The starting design is a 63-residue minibinder against a stress-response A/B barrel domain-containing protein from Rhodotorula.

Target sequence: MPPVYRVILVQYKADLDSEAKERIARGYLALAEQCKRDGQSYFTVGGGANISQEGLSGTTEQAFVVTFPSREDLDYFIRHDPVRAKYKEQIMPSFEELRVADFEENVFG

Starting design: MTQTEREAIAYAAMLRLQEEASRQGKDPASPATKRAIRRHLLEVKGFTEAEVDRVMRLWFAFR

Co-folded model of the target and the binder:
Amino acid sequence: MPPVYRVILVQYKADLDSEAKERIARGYLALAEQCKRDGQSYFTVGGGANISQEGLSGTTEQAFVVTFPSREDLDYFIRHDPVRAKYKEQIMPSFEELRVADFEENVFG
Amino acid sequence: MTQTEREAIAYAAMLRLQEEASRQGKDPASPATKRAIRRHLLEVKGFTEAEVDRVMRLWFAFR
């Protein structure tokens, strides 16, 4: 079974300062340690500020990649993880726009 | 109240309604649950159609 990726592209509200944006981003990274399934961490996450200079990023300010061992782990993250659900509720008002894609590694159709 | 503060109220209500649906054995992301959420935001919380369209789009895009 191939791993599953979630890619998240973030634009924040215009009035957020850089300290708030970094705090939100680091809190999102911390979910990899805080979120448990049957007592175990079950995904990894990385991210960073958008450093693209080719004019192809739209309004994207930060990006994250979340890696799950399976579709079942992605489904648990989306539907059942209470730590992630609470953090999502906390940070959603800070976003102006979001783009999300979920995909299996090397599966295109 | 600012637009950001209004959106925070909407997101909190959506989470609560999804948790309630789950406790009742319902799918928190089903079309029926989404319709109930939309109705609640419009009729009980008094948000405009445009506000509801925006917050539901973002919330369910970043499920």

Binder helix 1 lies along a target helix, with Thr4, Ala8, Tyr11 and Leu15 covering the target's Glu89, Met92 and Pro93. The binder's Thr4 and Glu7 also engage target Lys13, and its loop residue Asp27 pairs with target Arg79. From binder helix 3, Arg54, Arg57 and Leu58 meet an acidic target strand at Glu96 and Glu97, while Trp59 rests on target Lys88, Glu89 and Met92. In the binder's tail, Phe62 sits among the target's Ile8, Tyr28, Lys88, Met92, Phe95 and Leu98, and Arg63 reaches target Ile78 and Arg84.

The structures and the shifts in binding are all computed predictions, not measurements. Each step changes the incumbent, the best design so far, and is compared with it.

## Step 1: Y11W/R54M

Y11W/R54M ranks far worse than the starting design. The variant cannot be placed reliably, so its contacts are unknown. Tryptophan adds bulk where binder Tyr11 meets target Met92 and Pro93, and methionine cannot make Arg54's salt bridges to target Glu96 and Glu97. Either could be responsible.

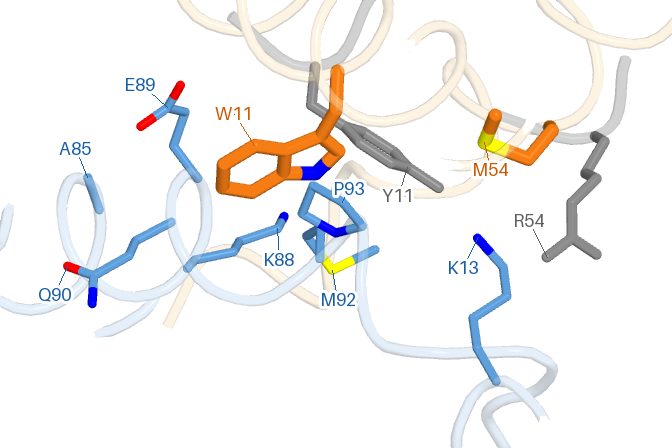
Y11W/R54M laid onto the earlier pose, with old side chains gray, new ones orange and target residues, including Lys13, Met92 and Pro93, blue. These views use one predicted model apiece and draw its polar contacts as dashes; some don't hold up in repeat predictions, and the text doesn't count them.

## Step 2: Q3R/E19Q

Q3R/E19Q is predicted to bind more tightly and becomes the incumbent. In binder helix 1, Gln3 has no steady contact, whereas Arg3 forms a salt bridge with target Glu96, despite lying near the positive target Lys13. Binder position 19 stays off the interface. The new bridge is the likelier cause, though the changes are not separated.

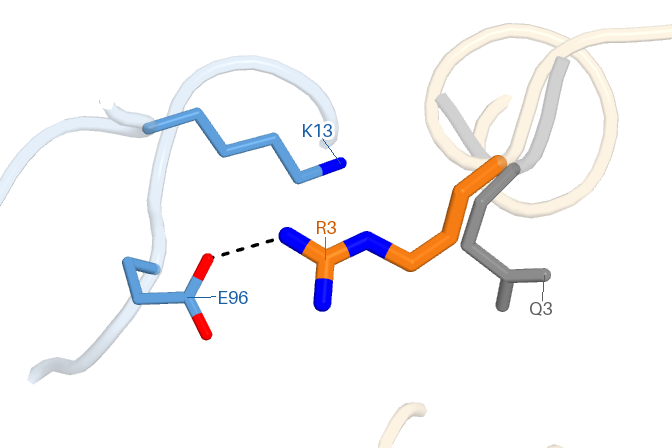
Q3R with target Lys13 and Glu96.

## Step 3: R3K/A12P

R3K/A12P is a poorer predicted binder. Binder Lys3 keeps the bridge to target Glu96 and leans on target Lys13, and Pro12 presses on target Glu89, which alanine only grazes. However, binder Phe62 loses a backbone hydrogen bond to target Arg84. Proline may strain helix 1, or lysine may be a less effective partner than arginine.

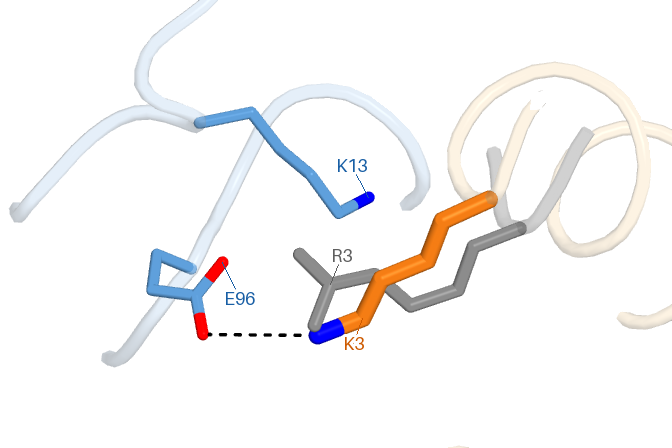
R3K with target Lys13 and Glu96.

## Step 4: W59Y/F62V

With W59Y/F62V, the design is expected to be a weaker binder. Binder Tyr59 holds target Lys88 but gives up tryptophan's contacts with Glu89 and Met92. Binder Val62 gains target Val100 and a backbone bond to Arg6, but no longer reaches Ile8 or Tyr28. Both side chains shrink, and the lost nonpolar coverage plausibly explains the drop.

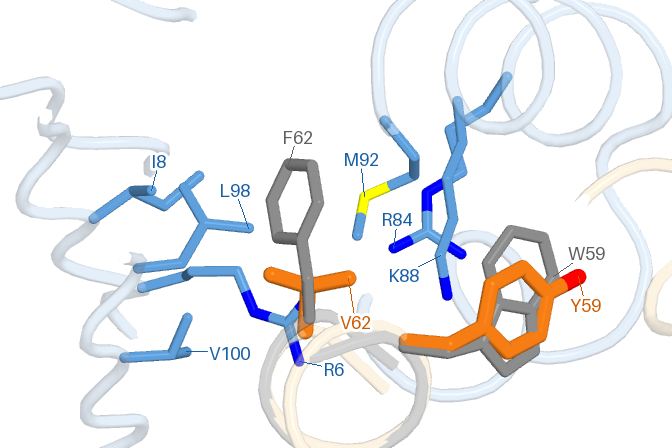
W59Y/F62V with target Arg6, Ile8, Lys88, Met92, Leu98 and Val100.

## Step 5: R57E/F62I

R57E/F62I ranks far worse, and no dependable binding position emerges. Binder Arg57 pairs with target Glu97 in the incumbent, so glutamate would turn attraction into repulsion. Isoleucine also puts a shorter, branched side chain in the target's nonpolar pocket. Their shares of the loss are unknown.

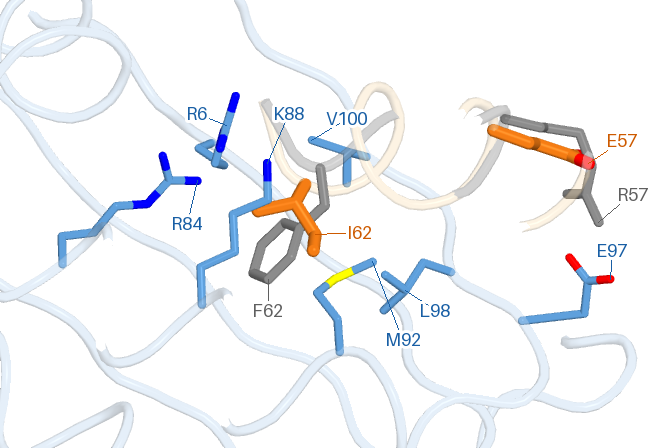
R57E/F62I laid onto the earlier pose, near target Met92, Glu97, Leu98 and Val100.

## Step 6: A8M

A8M is predicted to bind more weakly. Binder Met8 touches target Pro93 just as alanine does, gaining no partner for its extra length. The contacts do not explain the loss, though space between the helices may be tight.

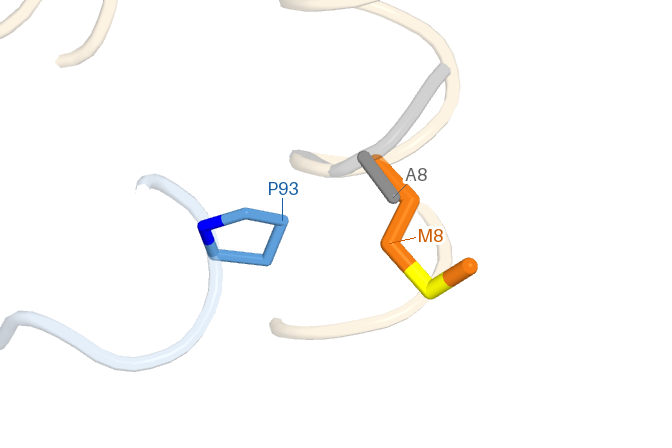
A8M with target Pro93.

## Step 7: Y11W/R63E

Y11W/R63E is a much poorer predicted binder. Binder Trp11 still meets target Met92 and Pro93, but binder Ala8 comes away from Pro93, suggesting that the larger ring displaces helix 1. Binder Glu63 keeps the backbone bonds to target Arg6 and Arg84 and the contact with Ile78. Suspicion falls on tryptophan, although it is not isolated.

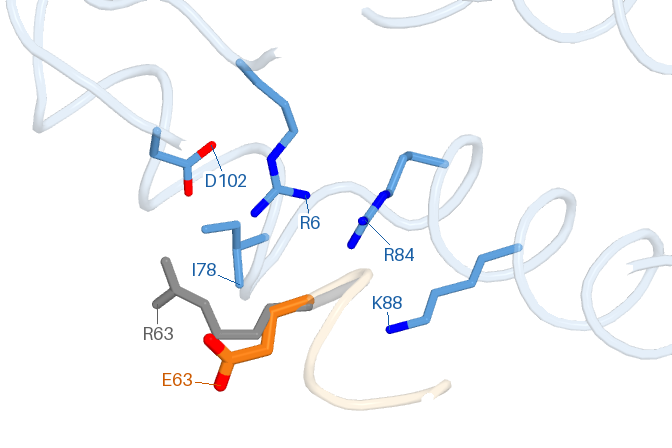
R63E with target Arg6, Ile78, Arg84 and Asp102.

## Step 8: E7F/R54S

The pair E7F/R54S ranks far worse and leaves the binder's placement uncertain. Phenylalanine cannot reproduce binder Glu7's salt bridge to target Lys13. Serine lacks the length and charge with which binder Arg54 grips target Glu96, Glu97 and the nearby backbone. Two neighbouring polar anchors are removed at once.

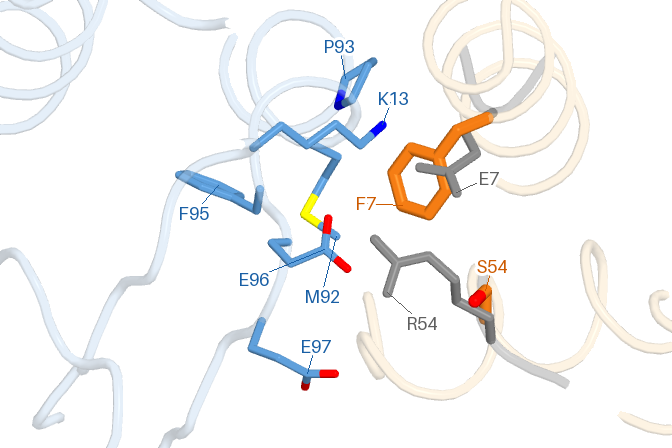
E7F/R54S laid onto the earlier pose, near target Lys13, Phe95, Glu96 and Glu97.

## Step 9: E7V/F62H

E7V/F62H is expected to be a far weaker binder, with no trustworthy model of the complex. Valine removes the binder's acidic partner for target Lys13, and histidine brings a polar ring to the greasy pocket around target Ile8 and Leu98. Either could be costly.

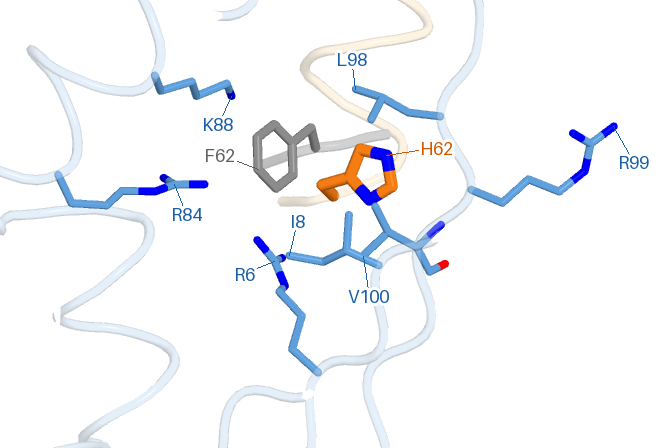
F62H laid onto the earlier pose, near target Ile8, Lys88, Leu98 and Val100.

## Step 10: F62M

F62M ranks better and is carried forward. Binder Met62 retains target Ile8, Lys88 and Leu98 and adds Val100, while giving up Tyr28, Met92 and the backbone bond to Arg84. Binder Arg3 also settles against target Lys13. A long, flexible nonpolar chain may fit the pocket's strand side more comfortably than a rigid ring.

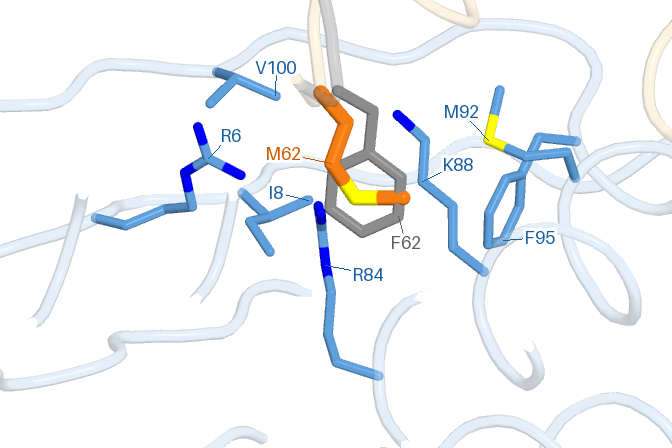
F62M with target Ile8, Lys88, Met92 and Val100.

## Step 11: Y11V/M62V

Y11V/M62V is predicted to bind far more weakly. Binder Val11 touches target Glu89 and Met92 but misses Pro93. Binder Val62 keeps target Leu98 and Val100, loses Ile8 and Lys88, and bonds through its backbone to Arg6 and Arg84 instead. Binder Arg3 also stops resting on target Lys13. Both valines seem too short for their sites.

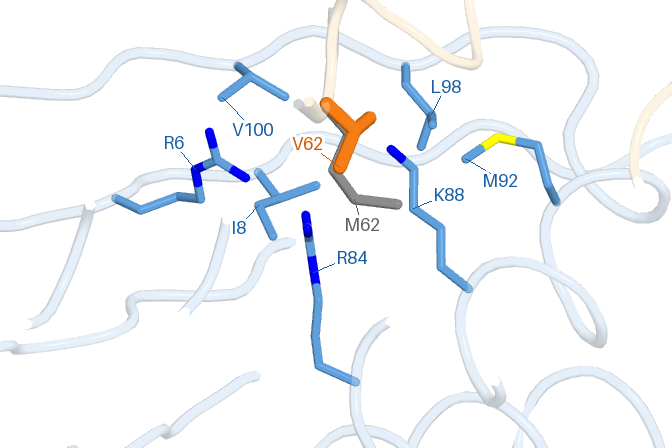
M62V with target Arg6, Ile8, Arg84, Lys88, Leu98 and Val100.

## Step 12: R54H/M62F

R54H/M62F ranks far worse. Binder His54 still touches target Glu96 and bonds to its backbone, but both salt bridges and the bond to Phe95 disappear. Binder Thr4 shifts from target Pro93 to Asp15. The restored Phe62 regains target Met92 and loses Lys88's side-chain contact, undoing the gain of step 10, so both changes probably contribute.

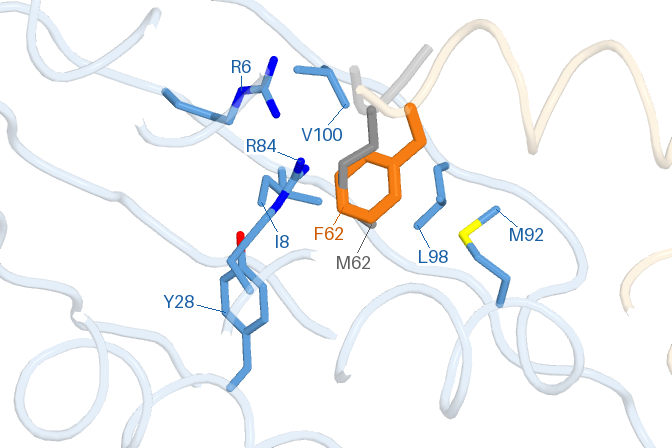
M62F with target Ile8, Met92, Leu98 and Val100.

## Step 13: M1Q/D27E

M1Q/D27E is a better predicted binder and takes over as incumbent. Binder position 1 has no steady contact before or after, and Glu27 keeps aspartate's salt bridge to target Arg79. Binder Met62 loses its side-chain contact with target Lys88. The longer acid may reach Arg79 more easily, but the contacts offer no clear explanation.

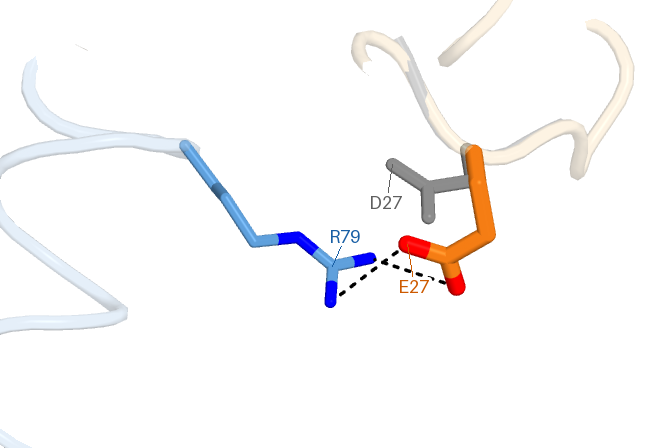
D27E with target Arg79.

## Step 14: L15Q

L15Q ranks about the same, so the incumbent stays. Like leucine, binder Gln15 lies against target Ala85 and Glu89, and it adds hydrogen bonds to the Ala85 backbone and to Glu89. Binder Ala12 loses touch with Glu89. The polar gains may simply offset the lost packing.

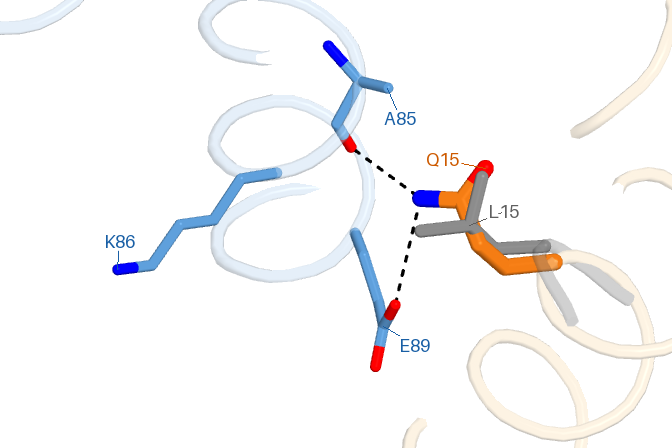
L15Q with target Ala85, Lys86 and Glu89.

## Step 15: R54H

On its own, R54H is expected to be a weaker binder. Binder His54 only brushes target Phe95 and Glu96, without arginine's salt bridges or backbone bonds. Binder Leu58 slides from target Glu97 to Phe95, and binder Thr4 loses its bond to target Lys13. Arginine's reach and charge appear to steady the surrounding contacts too.

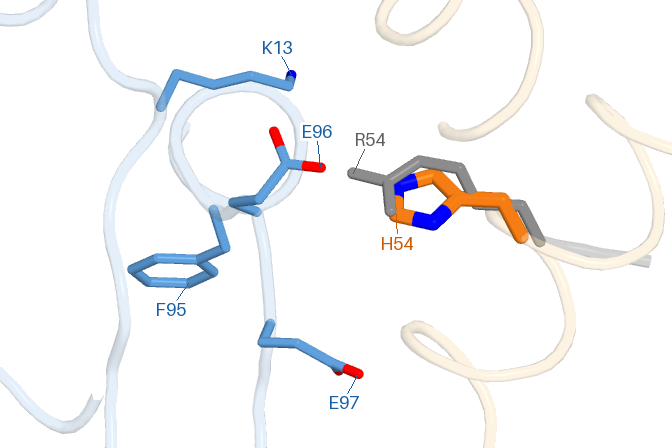
R54H with target Lys13, Phe95, Glu96 and Glu97.

## Step 16: R54E/L58A

R54E/L58A is a far poorer predicted binder and finds no convincing position on the target. Binder Glu54 would face the like charges of target Glu96 and Glu97, while Ala58 would offer little of leucine's cover for Glu97. Repulsion is a likely cause, though the trimmed side chain may add to it.

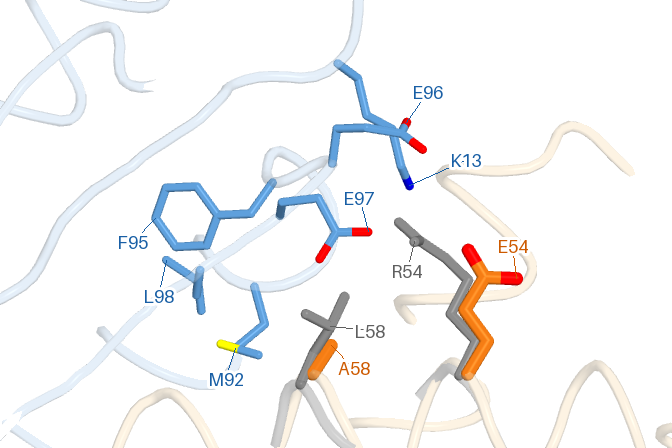
R54E/L58A laid onto the earlier pose, near target Phe95, Glu96 and Glu97.

## Step 17: T4D

T4D is predicted to bind more weakly. Binder Asp4 turns threonine's hydrogen bond with target Lys13 into a salt bridge, but it leaves target Pro93 and sits near the negative target Asp15. The new bridge apparently cannot pay for the repulsion and lost packing.

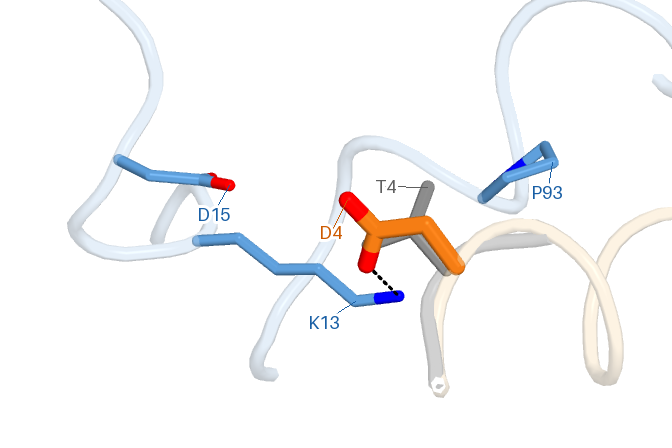
T4D with target Lys13, Asp15 and Pro93.

## Step 18: R63Q

R63Q leaves predicted binding essentially unchanged and is not kept. Binder Gln63 loses arginine's salt bridge to target Asp102 and its contact with Ile78, but escapes the like charge of target Arg6. The backbone bonds to target Arg6 and Arg84 persist, suggesting that they matter more than the side chain.

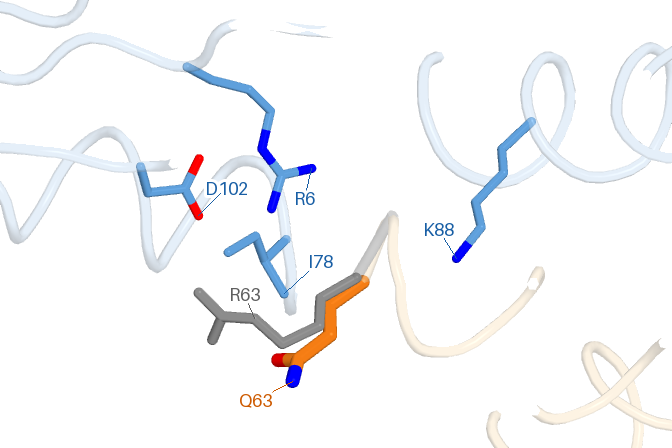
R63Q with target Arg6, Ile78 and Asp102.

## Step 19: Y11H

Y11H ranks far worse. Binder His11 still meets target Met92 and Pro93, and the only contact lost is between binder Ala12 and target Glu89. That hardly accounts for so large a drop, but a smaller, more polar ring may cover this nonpolar patch less well than tyrosine.

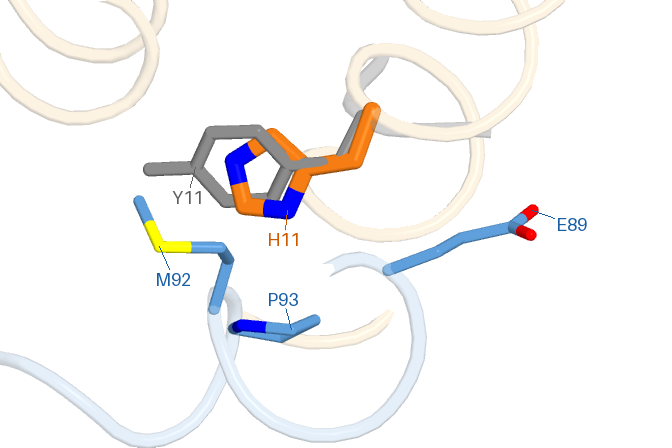
Y11H with target Glu89, Met92 and Pro93.

## The resulting design and the target's preferences

The best design comes from step 13 and carries M1Q/Q3R/E19Q/D27E/F62M. It ranks far better than the start, with a confidently predicted interface.

Final design: QTRTEREAIAYAAMLRLQQEASRQGKEPASPATKRAIRRHLLEVKGFTEAEVDRVMRLWFAMR

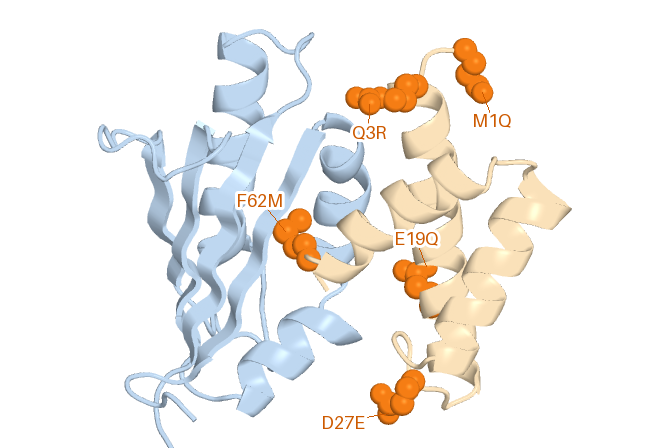
The whole final complex, with the target pale blue, the binder pale orange and side chains that differ from the start as orange spheres.

The predictions favor a closely fitted nonpolar centre. Over target Met92 and Pro93, they prefer tyrosine at binder position 11: histidine alone ranks far worse, as does every pair containing tryptophan or valine there. Beside it, alanine is preferred to methionine at position 8, and threonine to aspartate at position 4. The pocket at target Ile8, Leu98 and Val100 favors methionine over phenylalanine at binder position 62. Valine, isoleucine and histidine there, like tyrosine in place of binder Trp59, appear only in losing pairs.

Around that centre, the predictions favor complementary charges with long reach. Target Glu96 and Glu97 are met by binder Arg3, Arg54 and Arg57, with the firmest evidence for Arg54, where every replacement tried ranks worse. Binder Glu7 and Glu27 answer target Lys13 and Arg79, although neither is tested alone. Binder positions 15 and 63 are more forgiving, and each accepts glutamine. The changes to avoid, by these predictions, are acids facing target Glu96, Glu97 or Asp15, extra bulk against Pro93, and short or polar side chains in the nonpolar pocket.